Minibinder mutations against a Falsiroseomonas phage tail assembly protein

Target, the phage tail assembly protein (possibly one domain of it): MTITTLKLSAPITAHGDPMTALNLRHATGRDIRECGLPYRLDSEGGIIIDSRAAHRMIAQLAAVPPSSIDQLSGPDWNNAAQAVLTMVAGQQVAAVEAALAEALGSAAGD

Starting binder: NESQNLMLRLKILLVNVAIIALEWFELKKSKGKGKEKKKRRKKLERKLKKFEKDYDELYDEFRRNRDKFDKAFQRKAQRIFDRMDRLAEALQ

All structures and binding effects described here were computed, not measured.

For the first candidate, Arg83 to Trp with Leu87 to Tyr, predicted binding was lower. In the binder's third helix, Arg83 had formed a salt bridge with target Glu97, and Leu87 had rested against the same residue. No reliable pose emerged. Losing the charge pair or crowding the site with rings could have been responsible. The starting binder remained the working design.

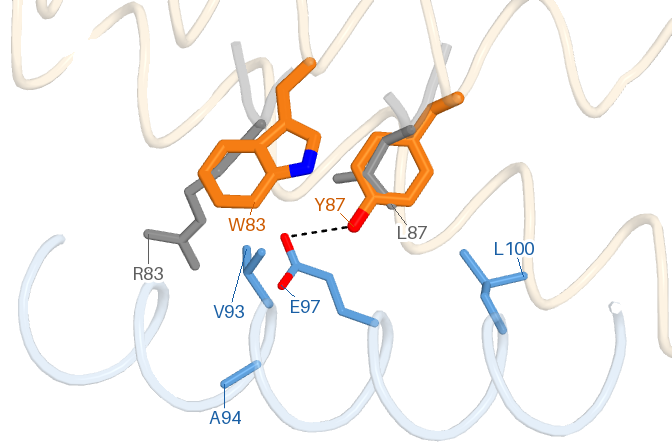
Arg83 to Trp and Leu87 to Tyr near target Val93, Glu97 and Leu100, with old side chains gray, new ones orange and target residues blue. The close-ups each come from a single predicted structure, whose polar contacts are dashed; only those that persist from model to model count as bonds in the text.

Leu22 to Phe came next, and predicted binding held. In the first helix, Leu22 had only grazed target Val96, whereas the ring packed against it. Binder Lys43 meanwhile lost its hydrogen bond to the backbone of target Ser43, perhaps offsetting that gain. The mutation was not kept.

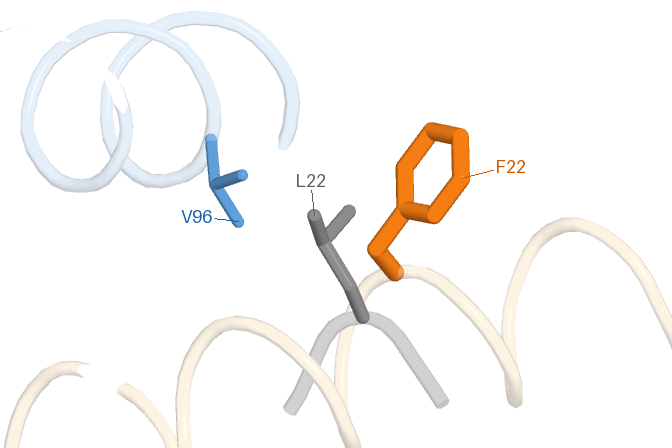
Leu22 to Phe beside target Val96.

With Val15 to Trp and Asn16 to Leu, modelled binding came out weaker than for the working design. These first-helix residues had different roles: Val15 sat against target Ile47, Ala89 and Val93, while Asn16 brushed target Gly45 and Ile47. Tryptophan may have been too bulky, but the candidate had no dependable pose to show this.

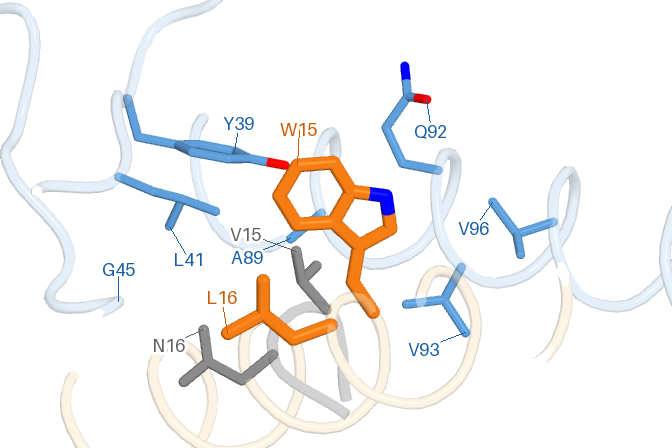
Val15 to Trp and Asn16 to Leu near target Tyr39, Leu41, Gly45 and Val93.

When it came to Lys43 to Glu, Lys47 to Arg and Arg83 to Lys, predicted binding got worse. In the second helix, Lys43 had hydrogen-bonded to the backbone of target Ser43, and Lys47 had leaned on target Glu44. Arg83 had paired with target Glu97. The new pose was uncertain, though an acid placed near target Glu44 might have been repelled.

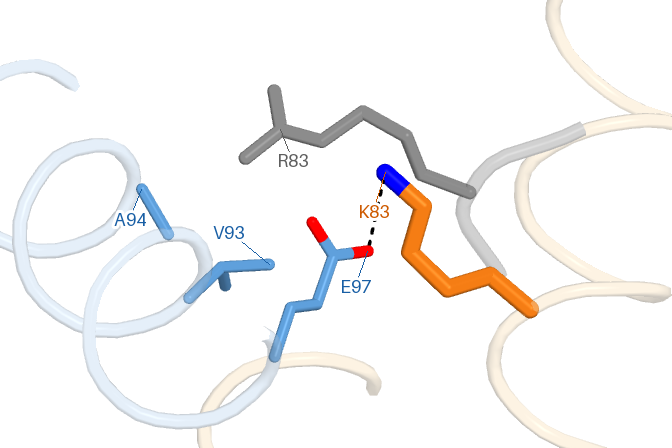
Arg83 to Lys near target Val93, Ala94 and Glu97.

The Leu8 to Phe candidate was predicted to bind better. This first-helix position moved from target Asn79, Gln82 and Ala83 to Gln82 and Thr86. Binder Ile12 traded target Gln82 and Thr86 for Ile47, and binder Asn5 lost its hydrogen bond to target Asn79. The broad ring probably fitted the target helix better, and the candidate became the working design.

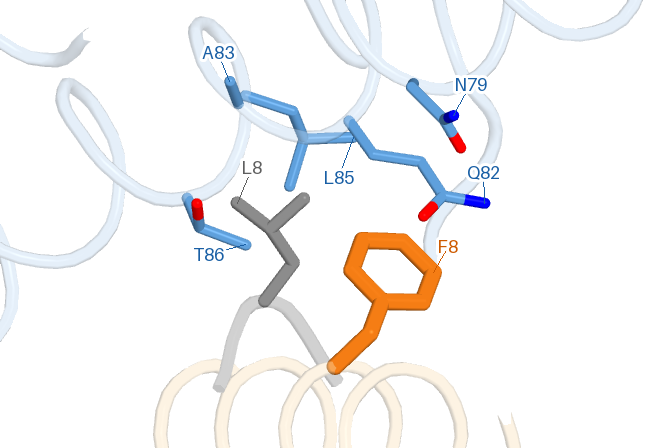
Leu8 to Phe among target Asn79, Gln82, Ala83, Leu85 and Thr86.

For Lys11 to Glu, Val15 to Trp and Arg46 to Thr, computed binding was lower. First-helix position 11 stayed against target Thr86, and second-helix position 46 had no stable contact before or after. Trp15 kept valine's partners and added target Tyr39 and Gln92, so lost packing did not explain the decline. Each mutation could have contributed.

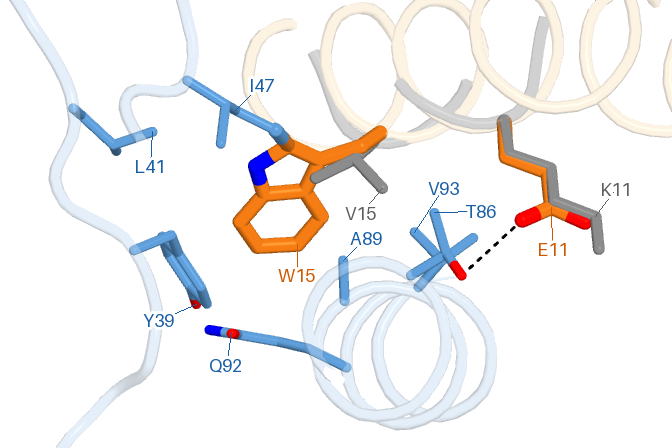
Val15 to Trp and Lys11 to Glu near target Tyr39, Ile47, Thr86 and Val93.

Asn1 to Ser, Gln4 to Ile and Val15 to Leu were tried together, and predicted binding improved greatly. Positions 1 and 4 had lacked stable contacts in the working design. In a shifted pose, the backbone of Ser1 hydrogen-bonded to target Asn79, and Ile4, early in the first helix, packed against target Leu6, Asn79 and Gln82. Leu15 left target Ile47 and Ala89 for Tyr39, Leu41 and Gln92, keeping Val93. Binder Asn5 also hydrogen-bonded to target Gln82. A secured helix end and leucine's longer reach plausibly helped, though their shares were unknown. All three mutations entered the working design.

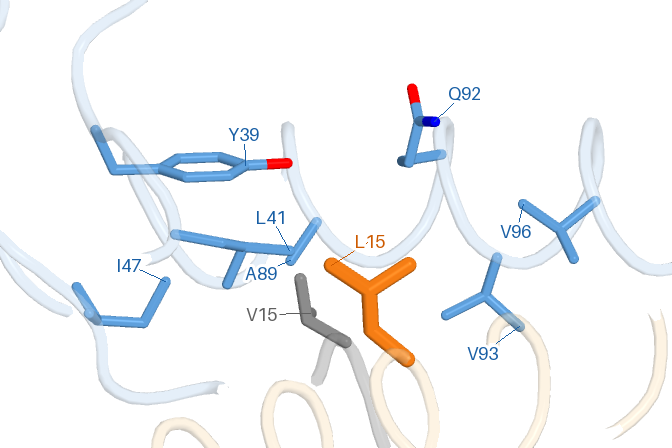
Val15 to Leu among target Tyr39, Leu41, Ile47, Ala89, Gln92 and Val93.

With Phe8 to Ile and Leu15 to Phe, modelled binding came out far weaker. Ile8 kept target Gln82 but exchanged Leu85 for Ala83. Phe15 gave up target Leu41 and picked up Ile47, Leu85 and Ala89. The pose moved, separating binder Ser1 and Ile4 from target Asn79. Moving the bulk from position 8 to 15 may have unseated the helix.

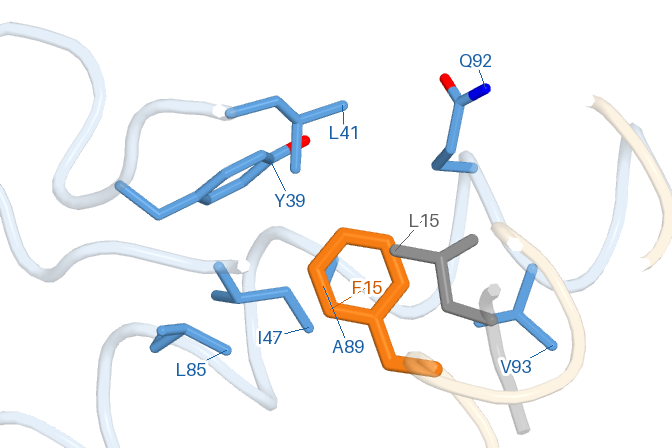
Leu15 to Phe among target Tyr39, Leu41, Ile47, Leu85 and Val93.

As for Ser1 to Ala with Leu14 to Phe, predicted binding got much worse. Ala1 lost the backbone hydrogen bond and only skimmed target Asn79. In the first helix, Phe14 kept leucine's contact with target Val93 and reached Glu97, a poor partner for a nonpolar ring. Binder Leu15 also lost target Tyr39, suggesting a wider disturbance.

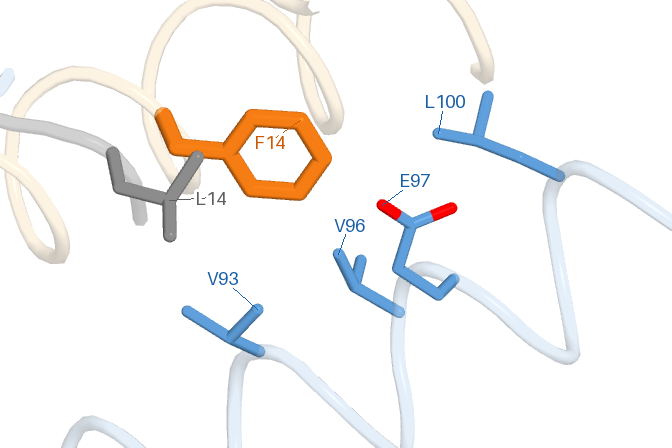
Leu14 to Phe near target Val93, Val96, Glu97 and Leu100.

The candidate with Lys11 to Arg and Lys50 to Met was predicted to bind far worse. Arg11 still touched target Thr86, but second-helix position 50 lost its contact with target Glu44, along with a positive charge that probably suited that acid. Hydrogen bonds from binder Ser1 and Asn5 to target Asn79 and Gln82 also vanished, for no evident reason.

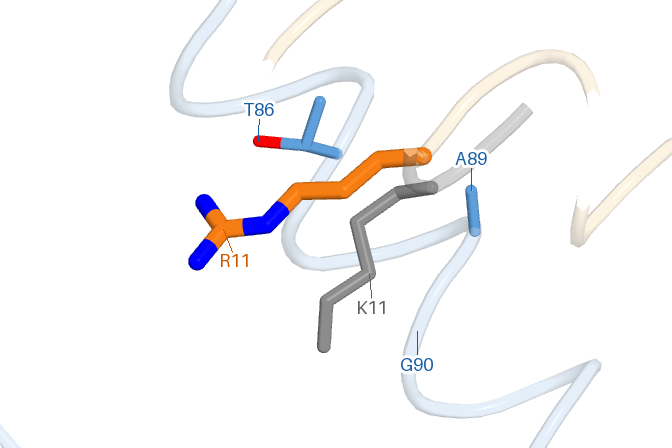
Lys11 to Arg near target Thr86, Ala89 and Gly90.

For Phe8 to Gln, Lys11 to Tyr and Asn16 to Tyr, computed binding was much lower. Gln8 swapped hydrophobic target Leu85 for Thr86, which Tyr11 touched as lysine had. Tyr16 lay on target Gly45 and Gly46 without asparagine's hydrogen bond to the Gly45 backbone. The pose shifted, and binder Ser1 and Ile4 left target Asn79. Losing both the ring packing and that bond probably hurt.

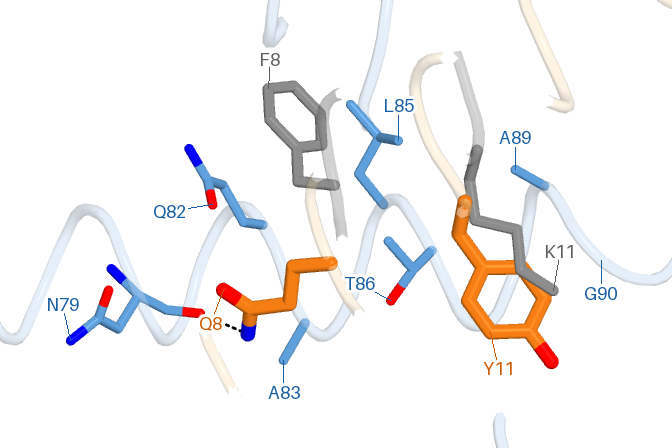
Phe8 to Gln and Lys11 to Tyr near target Gln82, Leu85, Thr86 and Ala89.

Ile4 to His followed, and predicted binding held. Histidine replaced packing against target Leu6, Asn79 and Gln82 with a hydrogen bond to Gln82. In the altered pose, binder Ser1 and Asn5 lost their hydrogen bonds, while binder Ile12 and Leu15 reached target Leu85 and Ile47, respectively. The exchanges apparently balanced, and the working design kept Ile4.

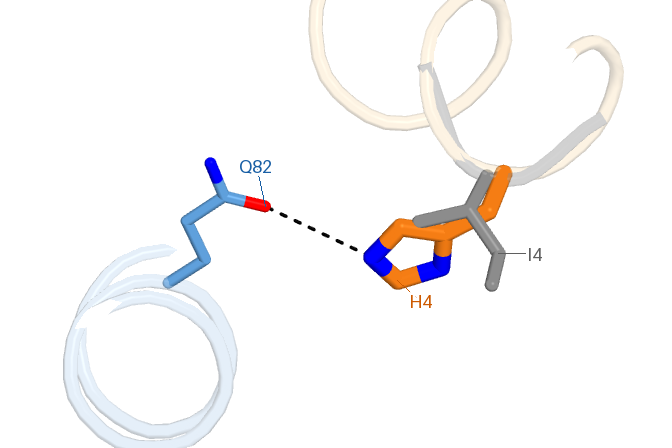
Ile4 to His beside target Gln82, with the old binder laid onto the new pose.

With Leu14 to Ala, Asn16 to Pro and Ala18 to Phe, modelled binding came out far weaker. These first-helix residues had met target Val93, Gly45 and Val96, respectively. No trustworthy pose was found. Proline disrupts helices and cannot donate a hydrogen bond, making it a likely contributor, although lost packing at 14 or crowding at 18 was also possible.

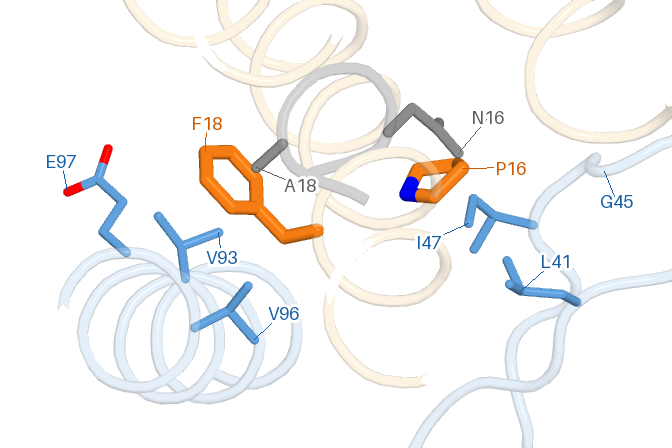
Asn16 to Pro and Ala18 to Phe near target Gly45, Ile47, Val93 and Val96.

When it came to Lys11 to Met and Leu87 to Asp, predicted binding got better. Met11 extended from target Thr86 onto Ala89 and Gly90, small residues suited to a flexible, uncharged side chain. Leu87 had only grazed target Glu97 and Leu100, while Asp87 pressed against Glu97 despite their like charges. Binder Ala21 and Ala90 also gained target Leu100. Methionine seemed the likelier benefit, but it was not tested alone. Both mutations joined the working design.

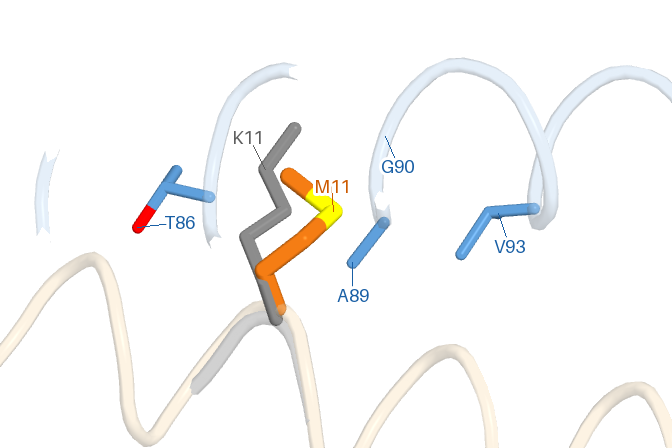
Lys11 to Met near target Thr86, Ala89, Gly90 and Val93.

The Ile4 to Ser and Leu22 to Asn candidate was predicted to bind far worse. Ile4 had covered target Leu6, Asn79 and Gln82, and Leu22 had covered target Val96, Ala99 and Leu100. No credible pose remained, perhaps because small polar residues removed packing toward both ends of the first helix.

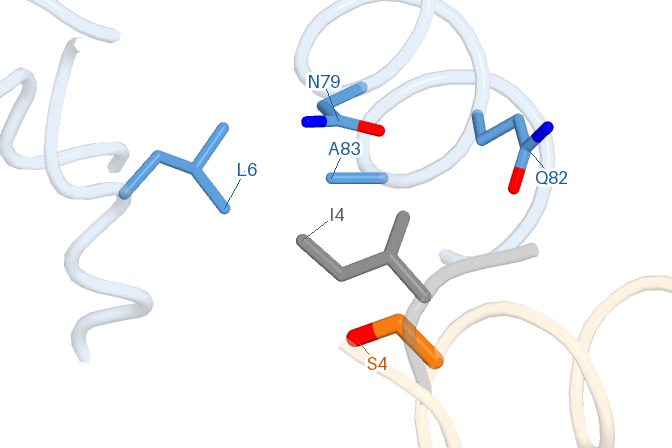
Ile4 to Ser near target Leu6, Asn79, Gln82 and Ala83.

For Lys29 to Asn, computed binding was steady. Neither side chain at this late first-helix position made a lasting target contact, which probably explained the indifference. The mutation was not kept.

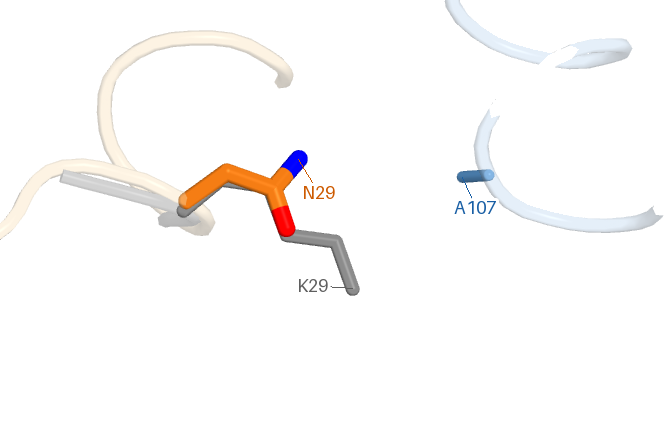
Lys29 to Asn near target Ala107.

The best design was the candidate that added Met11 and Asp87 to Ser1, Ile4, Phe8 and Leu15. It had a confidently modelled interface and was predicted to bind far better than the starting binder.

Final binder: SESINLMFRLMILLLNVAIIALEWFELKKSKGKGKEKKKRRKKLERKLKKFEKDYDELYDEFRRNRDKFDKAFQRKAQRIFDRMDRDAEALQ

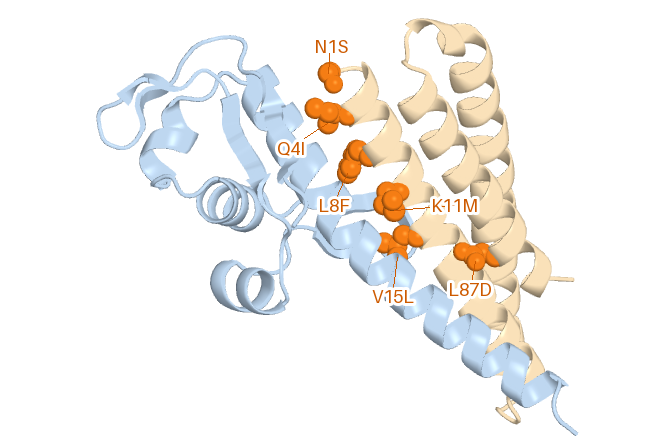
The final complex, with the target pale blue, the binder pale orange and side chains that differ from the start as orange spheres.

The predictions favored a binder whose first helix laid mostly nonpolar side chains along the target. They favored phenylalanine at binder position 8, the only gain traced to a single mutation, against target Ile47, Gln82 and Leu85. Favored combinations had flexible methionine at 11 over target Thr86, Ala89 and Gly90, and medium-sized leucine at 15 against target Tyr39, Leu41 and Val93. Position 4 accepted isoleucine or histidine, and 22 accepted leucine or phenylalanine. Binder Leu14, Ala18 and Phe25 continued the hydrophobic face from target Val93 to Ala107.

Polar contacts bordered that face: binder Ser1, Asn5 and Asn16 hydrogen-bonded to target Asn79, Gln82 and Gly45, while binder Arg46 and Arg83 paired with target Glu44 and Glu97. The predictions disfavored candidates with aromatic residues at 14 or 15, proline within the first helix, small polar residues at both 4 and 22, or fewer positive charges near the target's acids. These warnings all came from combined mutations, so they applied less certainly to any single one.